# Side-chain substitutions in a minibinder against TsaE

A tryptophan, set among phenylalanine, valine and isoleucine side chains, marks a largely hydrophobic site on the tRNA threonylcarbamoyladenosine biosynthesis protein TsaE from a Candidatus Saccharibacteria bacterium. The binder is a helical protein of 64 residues. All structures here are models, and every verdict on binding comes from computation rather than experiment.

Target sequence: MKQLIAKQLESLNQEQTINIAKSIGFKLQGGECIELIGDIGSGKTTFVRGLAKGAGSSDHISSPTFTISKIYETPNFKIAHFDFYRLHEAGMIDHEIEEAVHDKETVIVVEWSDIVQHVLPKERLTINISSTAENKRFMKFQTPENLSYLLESL

Starting design: QSMQEYFSENMTRKEVILMMYRFLKSAAKEYDRLGIEDESFSSYARRVFEENYIKIGEEFLASQ

The binder's second helix lies across that tryptophan, W112, and its neighbours F84 and V110, passing the acidic D94 and E98. Its first and third helices meet the target loop around I115 and V119. Each round alters the working design, the best so far, and is compared with it. Substitutions always refer to the binder.

## Round 1: R13M+F41K

Binder R13 rests against target C33, E123 and R124 and hydrogen-bonds to the E123 backbone, while F41 covers I115. The variant ranks far worse. No reliable binding pose emerges. Lysine may be a poor cover for hydrophobic I115, but the two effects cannot be separated.

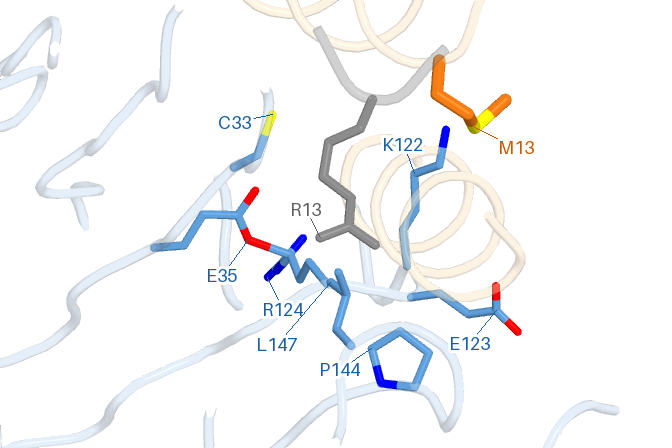
R13M overlaid on the working design's pose near target C33, E123 and R124, with the old side chain gray, the new one orange and target residues blue. Dashes in these pictures mark polar contacts in a single prediction; the discussion ignores those that don't recur across predictions.

## Round 2: I17V+A28I

Binder I17 sits among target C33, F84, V110 and W112, and A28 meets H88. The predicted effect is strongly negative, leaving the binder's placement uncertain. Valine may underfill the hydrophobic centre, or the branched isoleucine may fit badly at position 28.

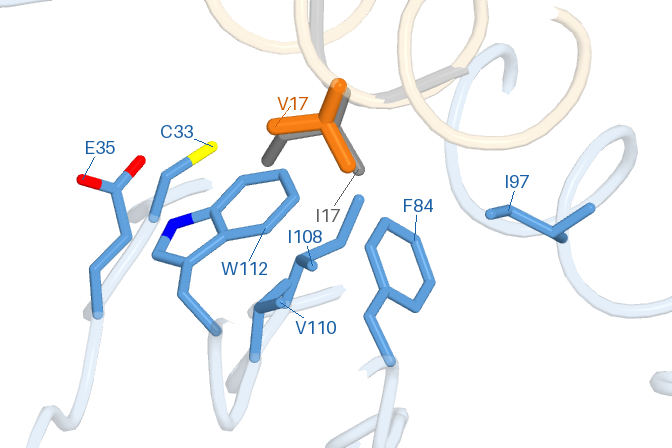
I17V overlaid on the working design's pose, with target F84, V110 and W112.

## Round 3: L24Q+E50I

Binder L24 lies against target L87 and I115, whereas E50 only grazes H118 and V119. The modelled interface deteriorates sharply, and no dependable pose remains. A polar amide between aliphatic side chains is the likelier cause.

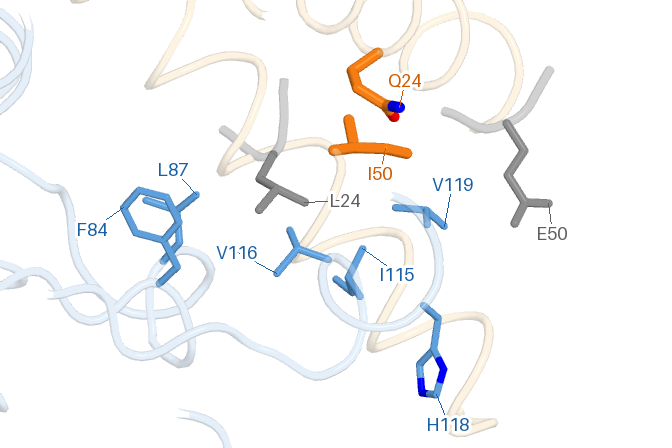
L24Q+E50I overlaid on the working design's pose, with target L87, I115 and V119.

## Round 4: K14Q+L18A+L24E

Binder K14 hydrogen-bonds to the backbone of target D103 and T106, L18 covers I97, E98 and V101, and L24 contacts L87 and I115. The combination is predicted to be very harmful. The model cannot place it with confidence, perhaps because it removes a cation, shrinks a hydrophobic contact and puts an acid against nonpolar surface.

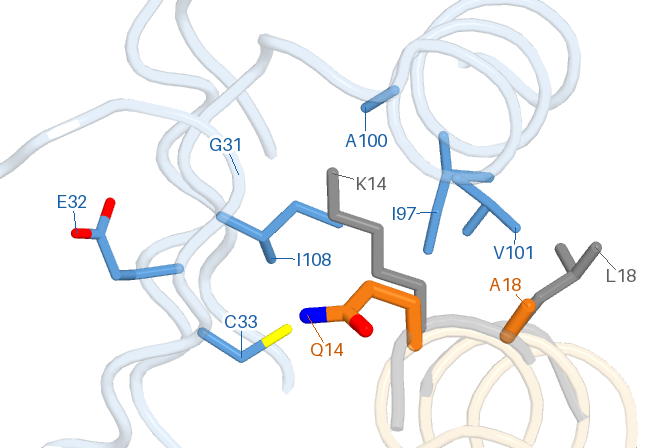
K14Q+L18A overlaid on the working design's pose, with target I97, V101 and I108.

## Round 5: Q4E+F7E+V16I

Binder Q4 brushes target K122, V16 brushes L120, and F7 has no persistent partner. This design ranks far worse and lacks a trustworthy pose. Such sparse contacts do not explain the result, though replacing F7 with an acid could disturb the binder's own core.

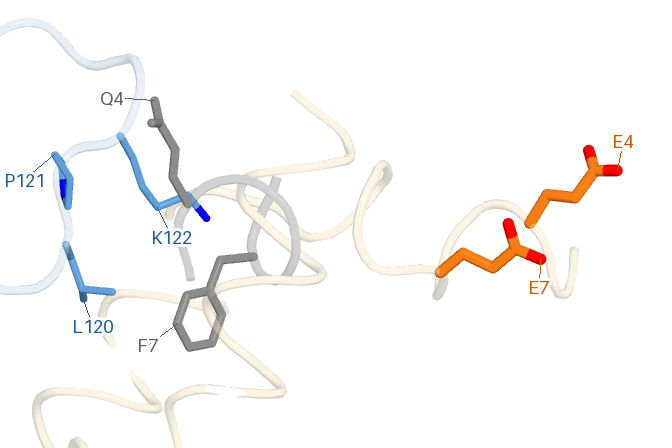
Q4E+F7E overlaid on the working design's pose, with target L120, P121 and K122.

## Round 6: E15R+L18F+E50K

Binder L18 contacts target I97, E98 and V101, while E15 lies at the margin of V101 and E50 near H118 and V119. The predicted effect is heavily negative, with no settled pose. Phenylalanine may be too bulky here, but the charge reversals could also contribute.

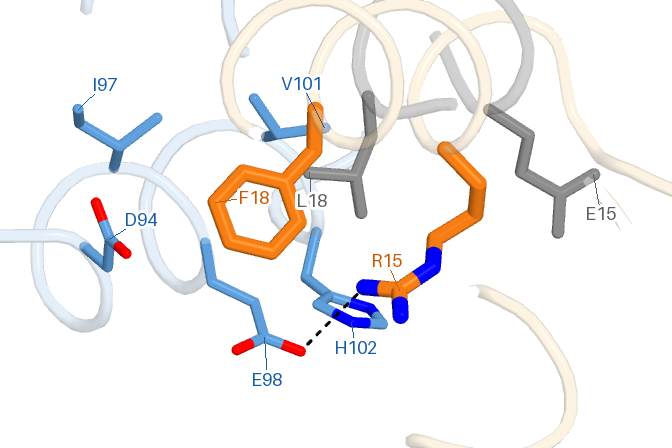
L18F+E15R beside target I97, E98 and V101.

## Round 7: S42M+A45L+Q64F

The small binder residues S42 and A45 both lie against target I115, and Q64 scarcely reaches H102. The modelled interface deteriorates greatly, and the docking becomes unreliable. Larger side chains plausibly hold the third helix away from I115.

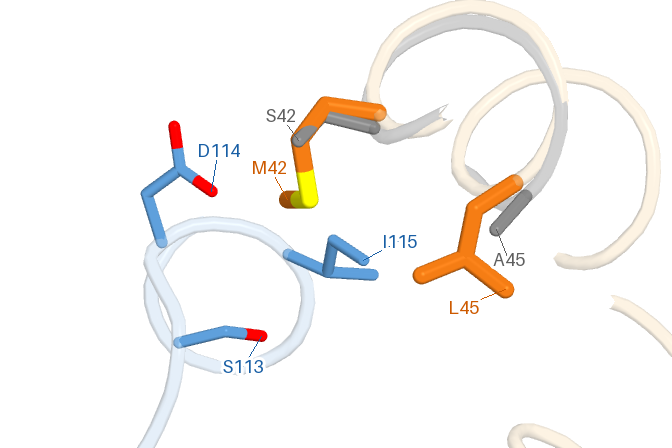
S42M+A45L overlaid on the working design's pose, with target D114 and I115.

## Round 8: Q4E+R13V+K14R

Binder Q4 skims target K122, R13 contacts C33, E123 and R124, and K14 bonds to the D103 and T106 backbone. The variant ranks far better and becomes the working design.

R14 keeps those hydrogen bonds and adds the backbone of target G31, A100 and V101. V13 nestles against C33, P121 and E123, and E4 forms a backbone-to-backbone bond with H118. Binder F7, V16 and M20 now reach V119. Arginine's broad guanidinium group can serve several carbonyls at once, a likely source of the gain, although no substitution is isolated.

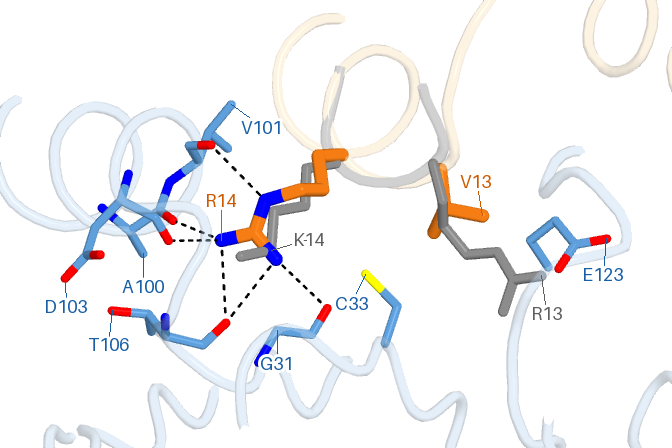
K14R+R13V with target G31, C33, A100, V101, D103 and T106.

## Round 9: Y21H+R46W

Binder Y21 lies among target F84, L87, I93 and I97 and hydrogen-bonds to D94, while R46 only skirts D114, I115 and V116. The pair is predicted to be harmful. H21 retains a bond to D94 but loses F84, L87 and I93, and W46 settles on I115. The smaller, more polar ring probably fills the pocket less well.

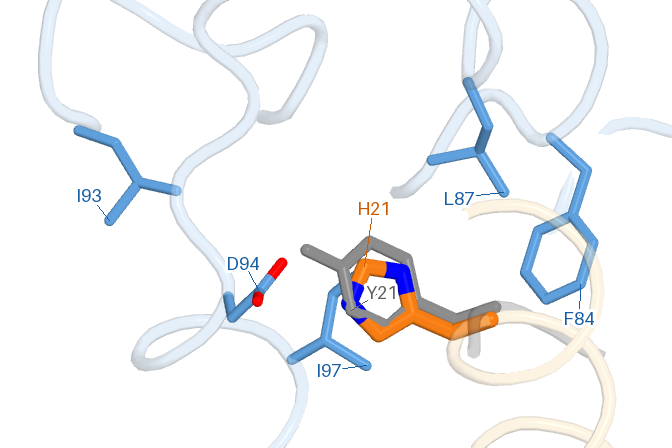
Y21H among target F84, L87, I93, D94 and I97.

## Round 10: M11F+A28K

Binder M11 makes glancing contact with target P121, and A28 meets H88. The modelled interface improves, and both substitutions are carried forward.

F11 remains peripheral, while K28 lies along target L87. Binder Y21 and K25 gain A90, and F41 reaches L87, although Y21 leaves L87 and E4 loses its backbone bond. In this model R46 also pairs with D114. Lysine's long aliphatic stem may help seat this end of the helix, but F11 could act indirectly.

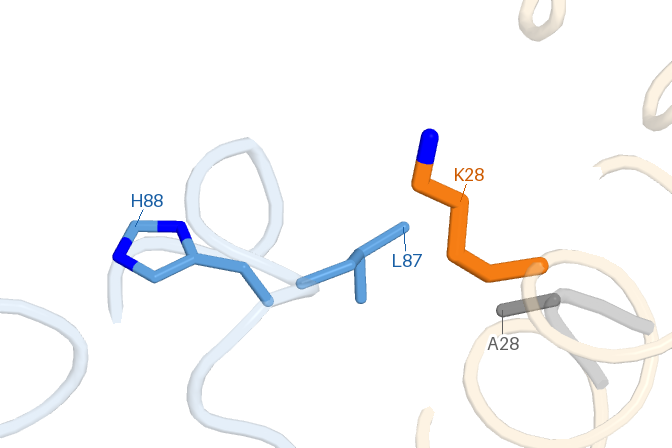
A28K beside target L87 and H88.

## Round 11: F11D+R22Q+R46L

Binder F11 is barely in reach of target P121. R22 forms a salt bridge with E98, and R46 forms one with D114 while bonding to the D114 and I115 backbone. The design ranks far worse, with no credible pose. Removing both cations and adding an acid probably suits this acidic surface poorly.

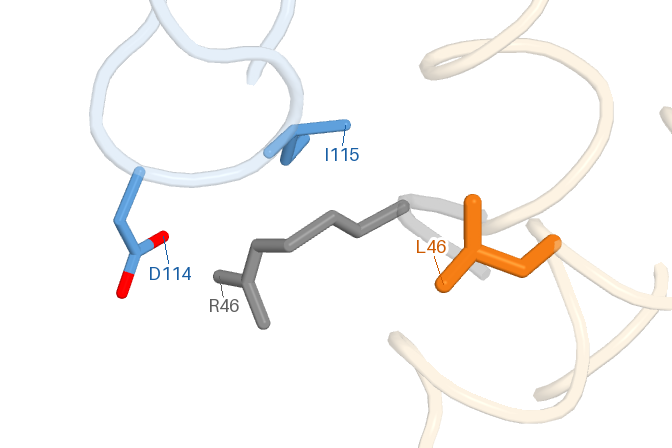
R46L overlaid on the working design's pose, with target D114 and I115.

## Round 12: R14M+R22L+S42A

Binder R14 holds its network of target backbone bonds, R22 pairs with E98, and S42 just reaches D114 and I115. The predicted effect is strongly negative, and the pose is unresolved. Methionine and leucine cannot replace the arginines' polar interactions, which likely accounts for the loss.

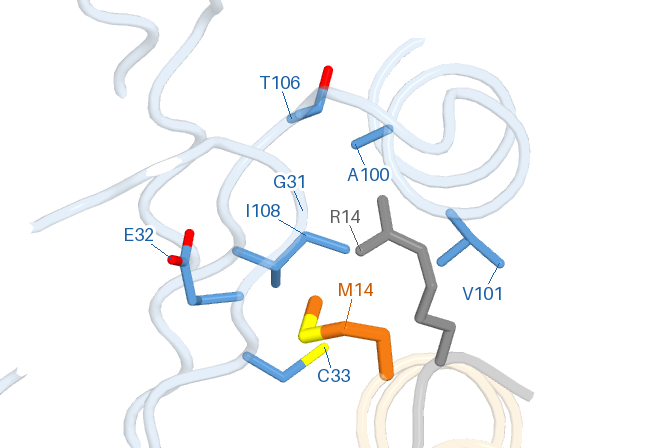
R14M overlaid on the working design's pose, with target G31, A100, V101 and T106.

## Round 13: F41R+R46K

Binder F41 rests on target L87, and R46 grips D114 and I115. The variant ranks worse. R41 hardly contacts L87, and K46 stays on I115 without the salt bridge or hydrogen bonds. Positive charge alone appears insufficient at position 46, though the lost aromatic contact may matter too.

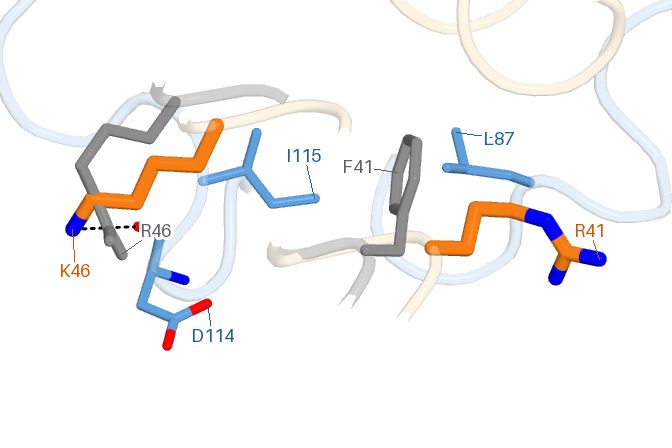
R46K+F41R with target L87, D114 and I115.

## Round 14: E4I+K25M

Binder E4 lies against target H118, while K25 touches A90 and forms a salt bridge with D94. The modelled interface deteriorates. I4 keeps H118, and M25 contacts L87 and A90 as K28 loses L87. The added hydrophobic contact seemingly fails to repay the missing ion pair.

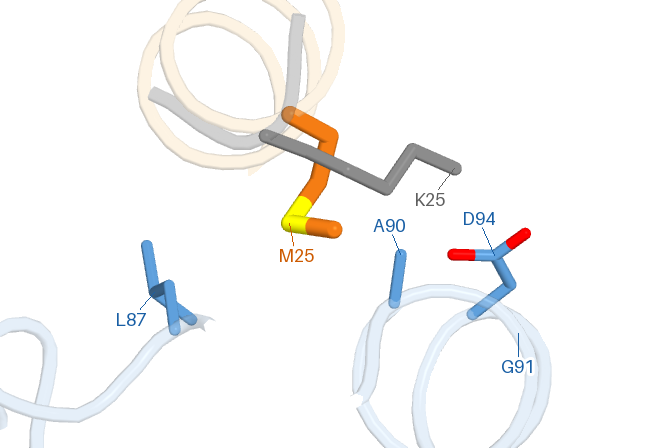
K25M near target L87, A90 and D94.

## Round 15: E4K+F7L+F49Q

Binder E4 contacts target H118, F7 contacts V119, and F49 spans V116 and V119. These substitutions are predicted to be harmful. L7 holds V119, but K4 and Q49 make only faint contacts, and binder V16 loses V119. Thinner hydrophobic cover on this loop is a plausible reason.

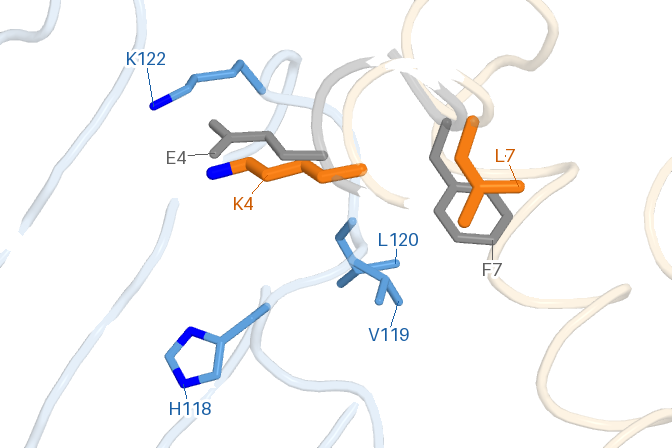
F7L+E4K with target H118, V119 and K122.

## Round 16: E4M+M20F+R22A

Binder E4 meets target H118, M20 covers W112, V116 and V119, and R22 pairs with E98. The design ranks far worse. M4 barely reaches the target, F20 trades V119 for I115, and A22 has no stable partner. Binder R14 also loses its bond to A100, suggesting that the rigid ring or the missing salt bridge shifts the helix.

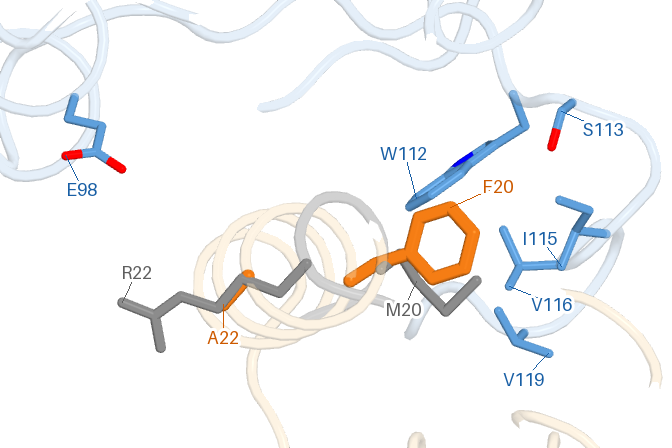
M20F+R22A with target E98, W112, I115 and V116.

## Round 17: E4P+Y21F+R46Q

Binder E4 touches target H118, Y21 hydrogen-bonds to D94 and the G91 backbone, and R46 pairs with D114. The modelled interface deteriorates severely. F21 stays in the pocket without those bonds, Q46 moves to V116 and the Q117 backbone, and P4 only brushes H118. Lost polar anchors probably contribute, and proline may distort the first helix.

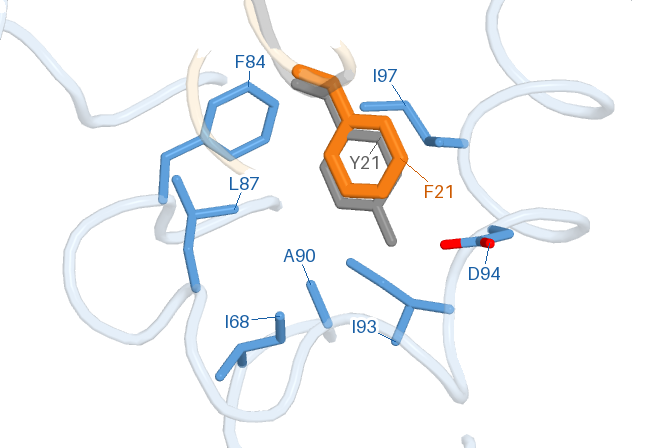
Y21F among target F84, L87, I93, D94 and I97.

## Round 18: K28I+F41L+F49L

Binder K28 and F41 both contact target L87, and F49 covers V116 and V119. The predicted effect is negative. I28 reaches L87 and H88, but both leucines fall nearly out of contact, and binder Y21 and K25 lose A90. Leucine seems too short to stand in for these rings.

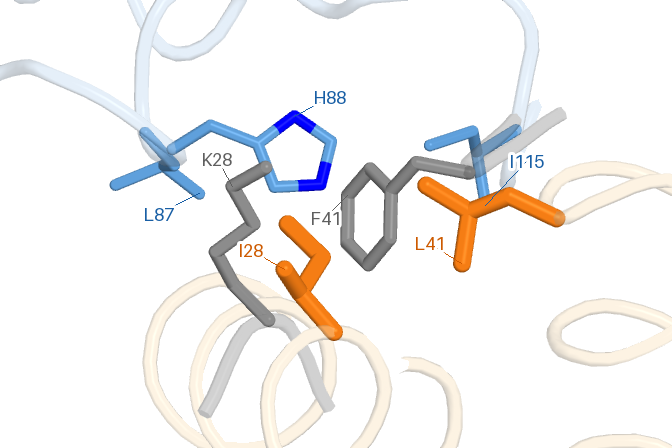
K28I+F41L with target L87, H88 and I115.

## Round 19: R14S+R22N+Q64E

Binder R14 bonds to the target backbone, R22 pairs with E98, and Q64 is marginal to H102. This variant ranks far worse and has no convincing pose. Serine and asparagine, though polar, presumably lack the reach and charge of arginine.

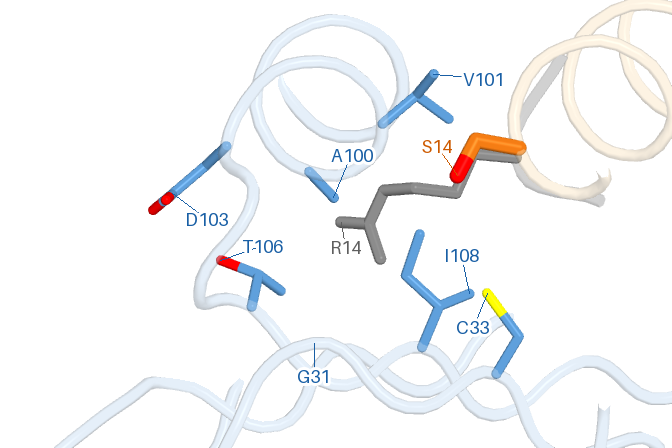
R14S overlaid on the working design's pose, with target G31, A100, D103 and T106.

## The final design and what the target favors

The best design is that of round 10, carrying Q4E+M11F+R13V+K14R+A28K. It ranks far better than the start, and its interface is modelled with confidence.

Final design: QSMEEYFSENFTVREVILMMYRFLKSAKKEYDRLGIEDESFSSYARRVFEENYIKIGEEFLASQ

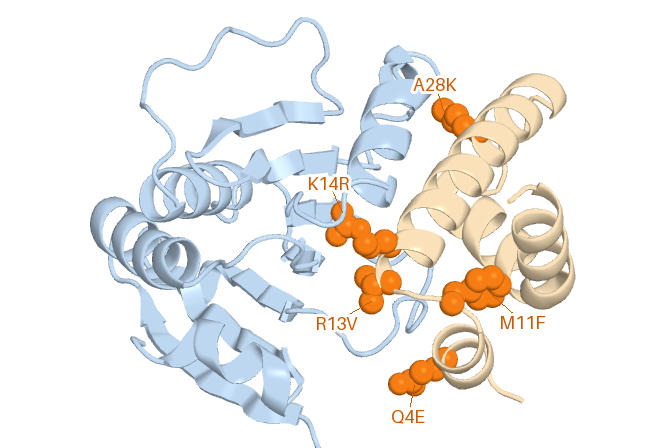
The final complex, with the target pale blue, the binder pale orange and side chains that differ from the start as orange spheres.

Because substitutions always come in groups, preferences at single positions remain inferences. The predictions favor a closely fitted hydrophobic centre: binder I17 on target F84 and V110, flexible M20 on W112, L18 on V101, and L24 on L87 and I115. Binder Y21 supplies both a ring for its pocket and a hydroxyl for D94. Compact V13 suits target C33 and P121, while phenylalanines at binder positions 7, 41 and 49 cover V119, L87 and V116.

Around this centre, the models favor long cationic side chains: binder R14 for the target backbone at G31 and from A100 to T106, R22 for E98, K25 for D94, R46 for D114, and K28 along L87. They disfavor neutralizing these charges, placing polar residues at position 24, shrinking the hydrophobic contacts, and adding bulk at positions 18, 20, 42 and 45.